Client: The target is a DUF2147 domain-containing protein: MKHLLLTILFLNFCTLLFSQSKADDIVGVWYSQVKEGNVQIFKTGEKYYGKLIYLKNAVDIDGKPILDVNNPDKEKRKMPLVGILLLKEITFDNQKNSWKGKLYDYDGQKGNTYDSYLTITKNGSLNIKGFWGISFFGLNRGLTLEKVDVE

The starting minibinder is: GLGLRDPNRPWEPQPLPPPSPEELPEAIEKARATLADVEAADGEVSPETIEKMRQALRAYEELLEALQ

Backbone model:
């Protein structure tokens, strides 16, 4: 009786640990298929964030860093694009096996932040979808990233 | 764009069901605001997609008028 109860409690504890481990599958360095940029996804507290760590064209013709000029925060407009947070406050939905959060569109006309959801495909690609508007009257746009080999 | 340039991934309409008749007045107000925002960002969304949004909004407006 005691051994069976302890075994059941241990199995339940291990299941919880594996569920949290699956949420961490998004962590790592991801690159665009056209190799124009790299995003580092990391966990802070209970949430995930994505930082732009590389751009192929990170400098202008004068050799100066490309800046976050469309940022709604005036003080951030003077900061380089490399280093910004593209993905913010991402949480995992275990039932849907997906993540949701915010996506900052630094390249858009107004520096908008969109609701976003993310999935990992069978091939290990990261699909990111952003949403503009409301559920029955709106637009969406997708982006696919590949995981960097860490050999 | 979504922060990493991909010209082959334009903004596309969401394939979601229409609002209920009870929701329709508020839905139309929000849809007008969304369309105005999309139109002001010309060059972000194709003319064909904008026209589809206009047609959908007109259809919702006509439905509301018919229900009154």
């Amino acid at each position: 009786m005691k051994h069976l109860l302890l075994t059941i409690l241990f199995l339940n504890f291990c299941t919880l640990l594996f569920s949290q481990s699956k949420a961490d599958d998004i962590v790592g360095v991801w690159y665009s298929q056209v190799k124009e940029g790299n995003v580092q996804i990391f966990k802070t507290g209970e949430k995930y964030y994505g930082k732009l760590i590389y751009l192929k064209n990170a400098v202008d013709i004068d050799g100066k860093p490309i800046l976050d000029v469309n940022n709604p925060d005036k003080e951030k407009r003077k900061m380089p694009l490399v280093g910004i947070l593209l993905l913010k406050e991402i949480t995992f939905d275990n039932q849907k096996n997906s993540w949701k959060g915010k996506l900052y569109d630094y390249d858009g006309q107004k520096g908008n932040t969109y609701d976003s959801y993310l999935t990992i495909t069978k091939n290990g690609s990261l699909n990111i979808k952003g949403f503009w508007g409301i559920s029955f009257f709106g637009l969406n746009r997708g982006l696919t990233l590949e995981k960097v080999d860490v050999e | 764009g979504l922060g990493l340039r991909d010209p082959n991934r334009p903004w596309e309409p969401q394939p979601l069901p229409p609002p209920s008749p009870e929701e329709l007045p508020e839905a139309i107000e929000k849809a007008r605001a969304t369309l105005a925002d999309v139109e002001a960002a010309d060059g972000e969304v194709s003319p064909e997609t904008i026209e589809k949004m206009r047609q959908a909004l007109r259809a919702y407006e006509e439905l509301l008028e018919a229900l009154q």

Consultant: All structures and outcomes here are computed, and none has been checked by experiment.

Client: What does P10→W/A27→M/V38→Y do to the starting binder?

Consultant: It comes out far behind in the prediction, with no reliable bound structure. Binder P10 only grazes the target, while A27 rests on target F136 and V38 on target W132 and L139. Tyrosine may be too bulky for the valine's place, but the substitutions cannot be judged separately.

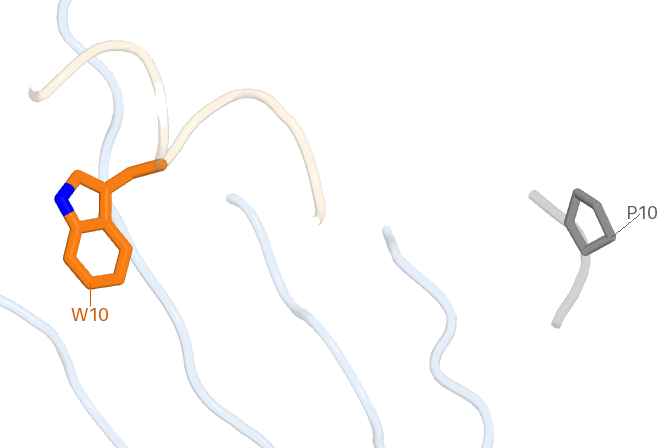
P10→W, with no target residue near enough to draw; in close-ups, old side chains are gray, new ones orange and target residues blue. Each close-up shows one of several predicted models, with close polar atoms joined by dashes; the text follows the consensus of the predictions, so the two can differ.

Client: And G1→K/E12→M/A27→Q?

Consultant: This mutant comes out ahead and becomes the best design so far. The backbone of K1 hydrogen-bonds to target E36. M12 keeps the backbone pairing with target N140 and adds further hydrogen bonding there. Q27 still lies against target F136, now joined by binder Y60. The gain belongs to the set as a whole.

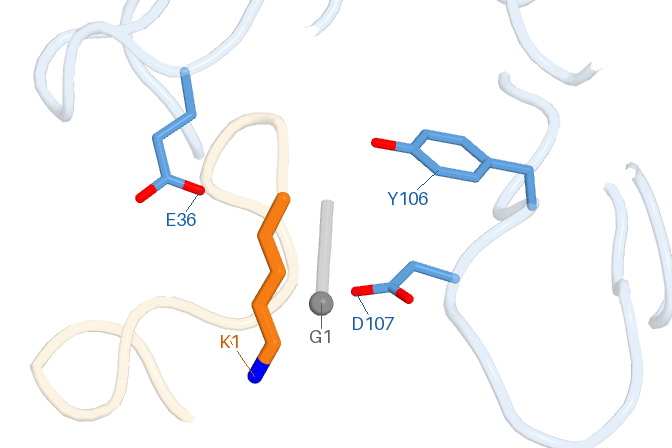
G1→K beside target E36, Y106 and D107.

Client: What about R9→H/W11→N/Q14→S on that design?

Consultant: The prediction puts it far behind, without a dependable placement. Binder R9 hydrogen-bonds to target R141 and T144, W11 lies against target Y114, W132 and L139, and Q14 pairs with the backbone of target G138. The shorter replacements probably give up too much packing along this stretch.

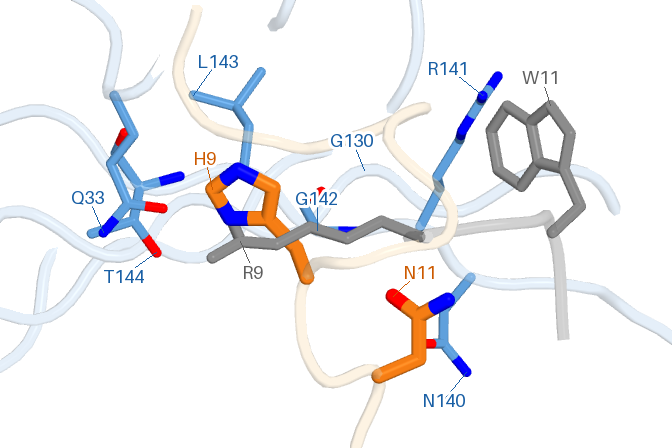
W11→N and R9→H near target N140, R141 and T144.

Client: How does Q14→Y/M53→I/L57→R fare?

Consultant: It falls far behind, and how it would sit is uncertain. Binder M53 and L57, in the second helix, both cover target F137. Arginine would bring a charge to that oily patch, and tyrosine may fit poorly where Q14 meets target F131 and L139.

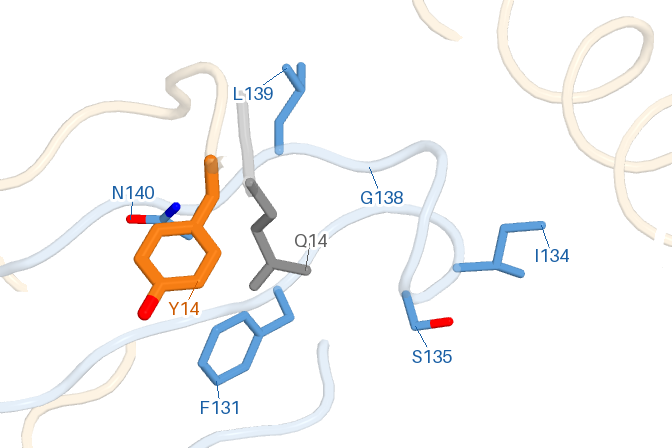
Q14→Y among target F131, G138, L139 and N140.

Client: Next is P13→K/A41→L.

Consultant: That lands far behind, with no convincing complex. Binder P13 touches target L139, and A41 touches target W132. Losing proline's rigidity or crowding the tryptophan with leucine could each be responsible.

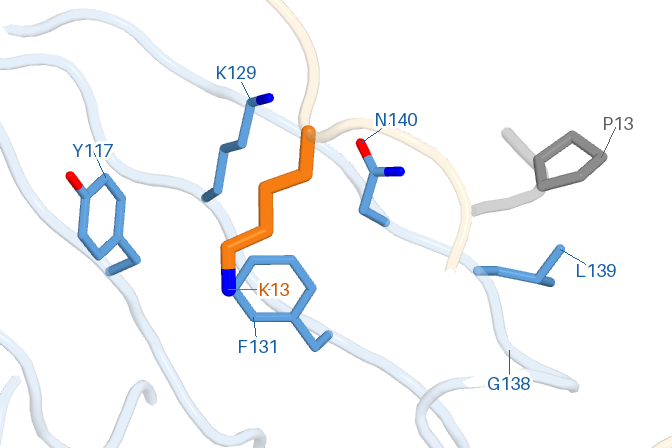
P13→K near target F131, L139 and N140.

Client: What happens with K1→V/T49→M?

Consultant: It comes out behind, so neither is kept. V1 retains the backbone bond to target E36 and touches target D107, while M49 packs against target L139. Binder R9 loses its hydrogen bond to target T144, but with contacts also gained, the setback has no clear explanation.

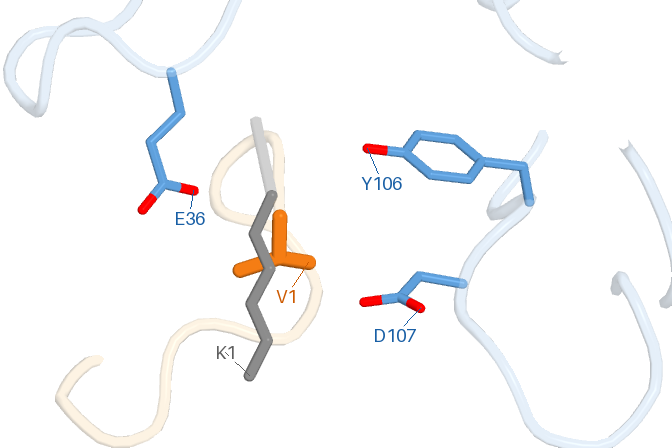
K1→V next to target E36, Y106 and D107.

Client: And P15→L alone?

Consultant: The mutant ends up far behind, with no trustworthy placement. Binder P15 has no lasting contact with the target, so the contacts do not explain this. Proline may be holding the short strand in shape in this design.

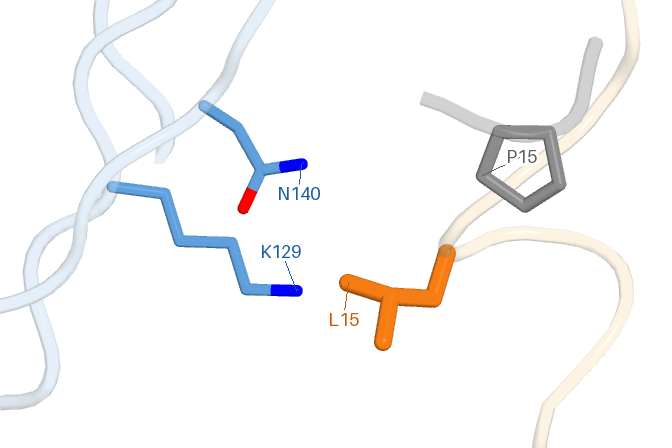
P15→L with target K129 and N140.

Client: What of R9→M/L16→I/D42→T?

Consultant: The prediction places it behind the best design so far. M9 keeps the backbone bond to target R141 but gives up arginine's contacts with target L143 and T144, and binder K1 lets go of target E36. Those losses may outweigh I16 reaching target F136. T42 preserves the backbone bond to target Q109.

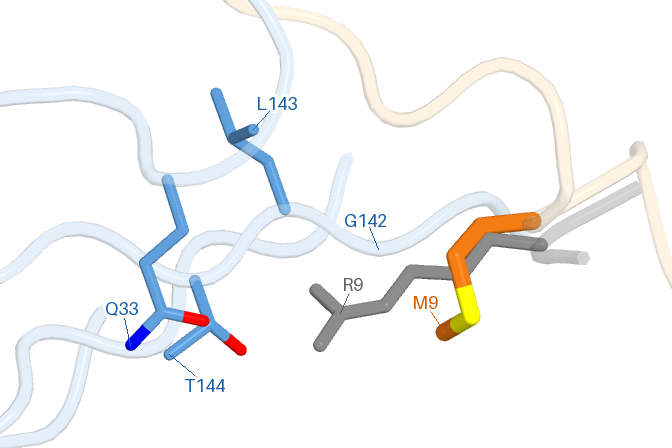
R9→M near target G142, L143 and T144.

Client: Where does K1→G/L16→G/T34→I land?

Consultant: Ahead, and all three are carried forward. I34, in the first helix, keeps threonine's contacts with target G133 and F137 and adds target I134, a plausible benefit of a nonpolar side chain on a nonpolar surface. Both glycines only brush the target, and the bond to target E36 goes. No substitution can be credited alone.

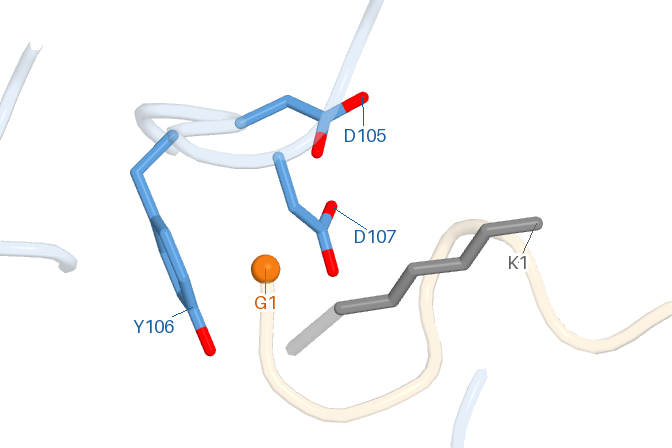
K1→G beside target D105, Y106 and D107.

Client: What does P15→L/P19→R do from there?

Consultant: It moves ahead and is now the best design so far. L15 packs against target F137, and R19 trades proline's contact with target F136 for a hydrogen bond to target S135. Binder G16 now pairs with the backbone of F136, and Q14 bonds to target N140. P15→L fared badly alone, so context matters: perhaps the flexible G16, or R19, lets the strand settle differently.

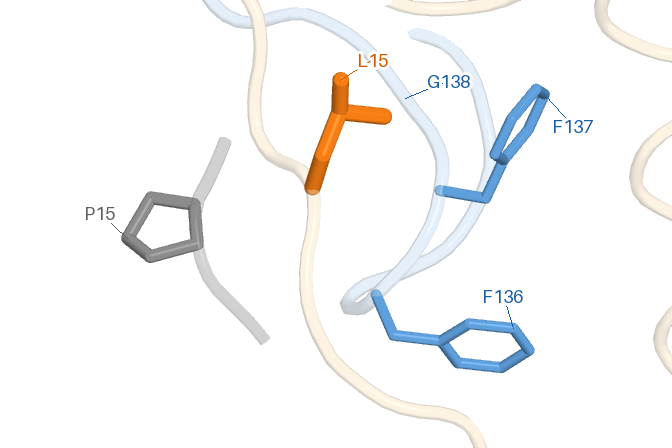
P15→L with target F136, F137 and G138.

Client: How about K52→R?

Consultant: It comes out about level and is not kept. Neither side chain makes sustained contact with the target from this spot on the second helix, and the charge is unchanged. A salt bridge appears between binder R5 and target D107, while binder L2 leaves target G37, with no net effect.

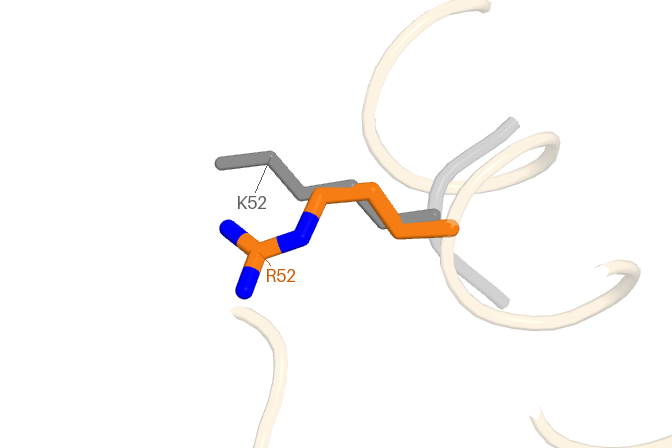
K52→R, with no target residue close enough to show.

Client: And D6→I/I34→M?

Consultant: This pair drops far behind, leaving the complex unresolved. Binder D6 lies against target K35, where an acidic residue plausibly suits better than isoleucine. Flexible methionine may also fit target I134 and F137 less snugly than I34 does.

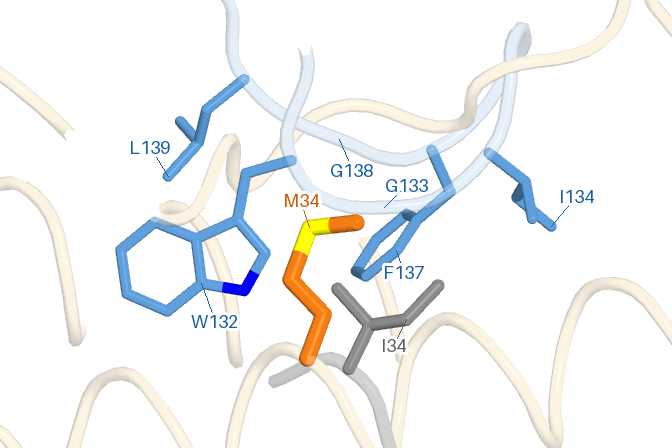
I34→M by target G133, I134 and F137.

Client: What comes of R5→G?

Consultant: It comes out ahead in the prediction and is adopted. Arginine's contacts with target D107 and G108 disappear, and glycine hardly touches the target. However, binder L2 shifts from target G37, V39 and L52 to target L103, Y114 and R141. The benefit can be assigned to this lone substitution, and it probably works by freeing the N-terminal loop to reseat itself.

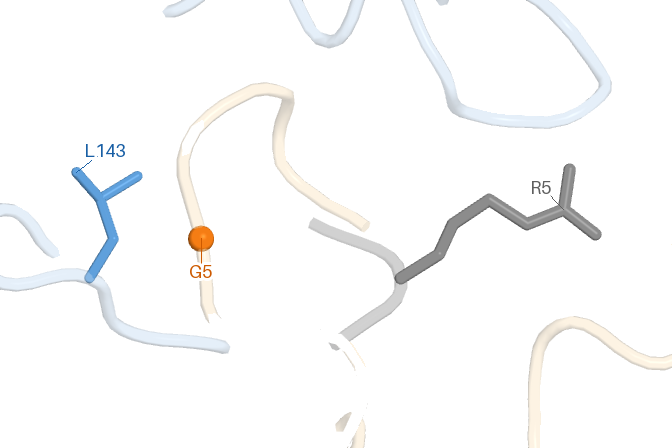
R5→G near target L143.

Client: What about L4→T/V38→I/E44→Y?

Consultant: That mutant trails far behind. Binder L4 fills a largely nonpolar pocket lined by target L52, L86 and L145, whereas T4 sits by target D105 and R141 instead. Binder L2 loses target Y114, and G3 loses its bond to target D105. I38 keeps valine's contacts and Y44 adds packing on target G108 and W132, so the displaced loop is the likeliest cause.

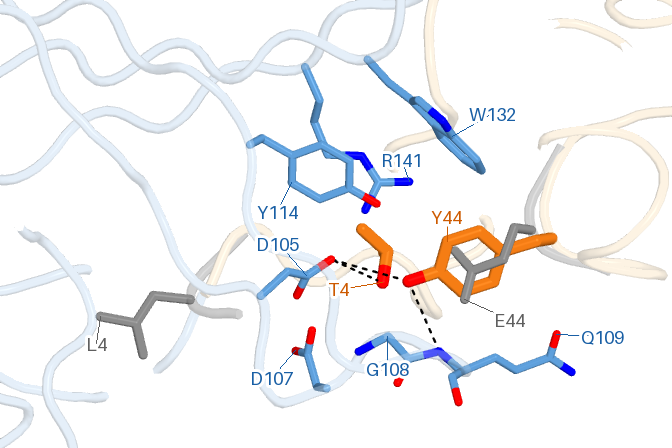
L4→T and E44→Y with target D105, Q109, W132 and R141.

Client: And L2→H/G3→H/M12→N?

Consultant: Far behind is where it comes out, with no credible bound arrangement. Histidine is a more polar partner than binder L2 for target L103, Y114 and L143. Binder G3 bonds through its backbone to target D105, Y106 and D107, which may leave no room for a side chain. M12 pairs with target N140 through its backbone, so the effect of asparagine is unclear.

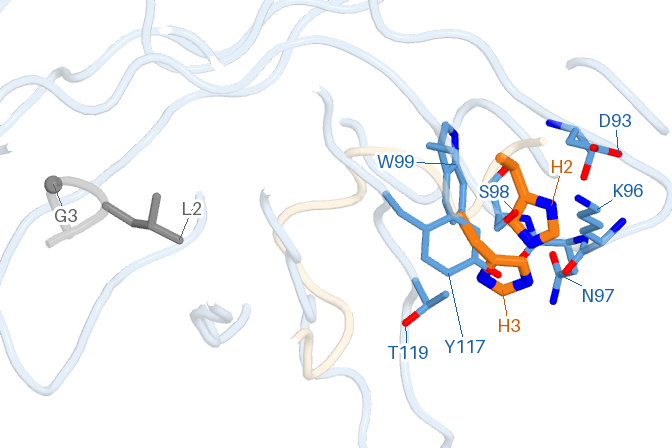
L2→H and G3→H in an overlay, with target D93, K96, W99 and Y117.

Client: How does L4→F/G16→P compare?

Consultant: It comes out behind. F4 rests on target L143 instead of entering leucine's pocket, suggesting the ring does not fit, and binder L2 and G3 again lose contacts. P16 touches target F136 but loses the backbone pairing, consistent with proline having no amide hydrogen to donate.

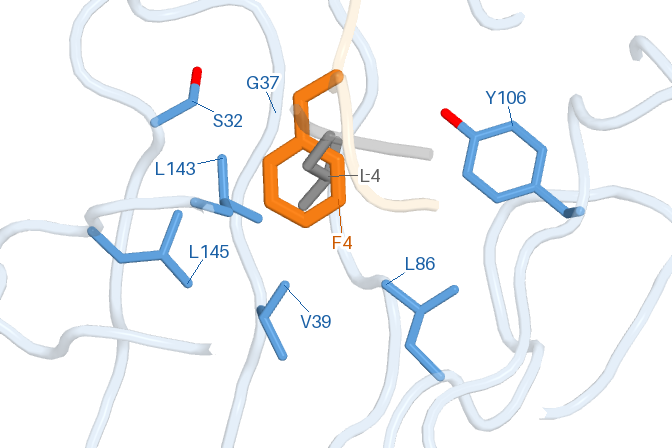
L4→F with target V39, L86, L143 and L145.

Client: What does L4→H/P10→W/Q14→S give?

Consultant: The prediction leaves it far behind and cannot place it with confidence. Histidine would put a polar ring in the pocket of binder L4, and serine would shorten Q14's reach to target F131 and N140. P10→W and Q14→S each appeared in earlier mutants that fell far behind, but neither is tested alone.

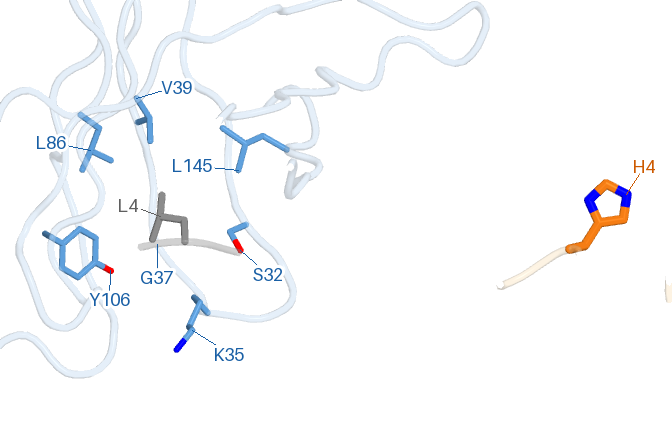
L4→H near target S32, L86 and L145.

Client: And W11→L/I34→S?

Consultant: It finishes far behind, with no secure placement. Leucine is unlikely to span the surface that binder W11 covers, from target Y114 and W132 to R141. Serine would also remove most of I34's packing against target I134 and F137.

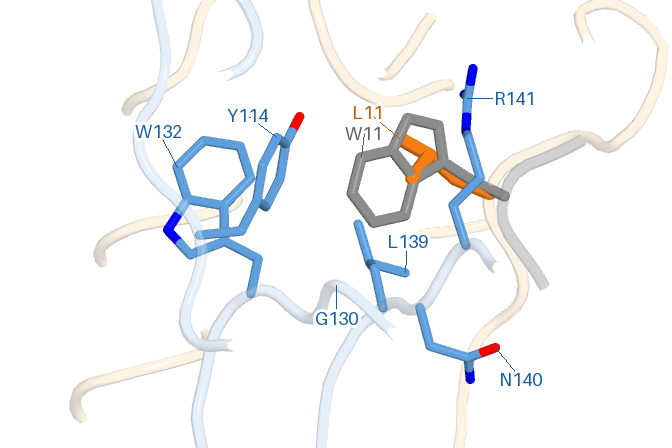
W11→L among target Y114, W132, L139 and R141.

Client: Which design is best overall?

Consultant: The one reached with R5→G, which comes out far ahead of the start and has a confidently predicted interface. It carries R5→G/E12→M/P15→L/L16→G/P19→R/A27→Q/T34→I, with position 1 back at glycine.

Its sequence is: GLGLGDPNRPWMPQLGPPRSPEELPEQIEKARAILADVEAADGEVSPETIEKMRQALRAYEELLEALQ

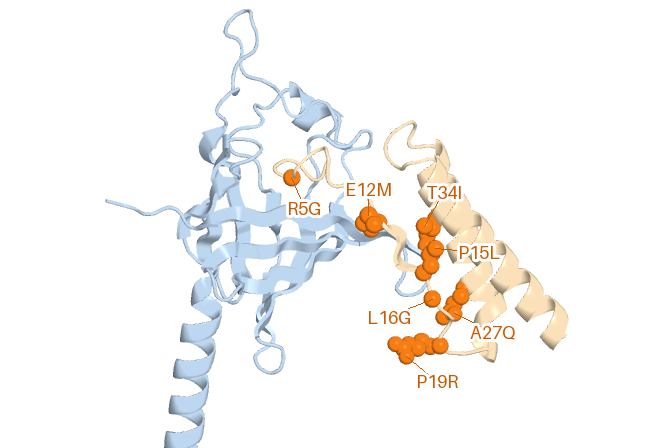
The final complex, with the target pale blue, the binder pale orange and side chains that differ from the start as orange spheres.

Client: So what does this target want from a binder?

Consultant: The predictions favor a flexible N-terminal loop, with binder L2 against target L103 and Y114, L4 in the pocket of target L52, L86 and L145, and glycines at 3 and 5. They then favor the broad ring of binder W11 across target Y114 and W132, followed by backbone pairing from binder M12, Q14 and G16 to target N140, G138 and F136.

The target's nonpolar stretch from W132 to L139 is best covered by nonpolar binder side chains: L15, I34, L35, V38, M53, L57 and the ring of Y60. At the edge, binder D37 supplies a salt bridge to target K110.

The predictions discourage polar or aromatic residues at binder position 4, a smaller side chain at 11, proline at 16, replacing Q14, and charge against target F137. Those cautions come from combined substitutions, so the blame on any one position remains an inference.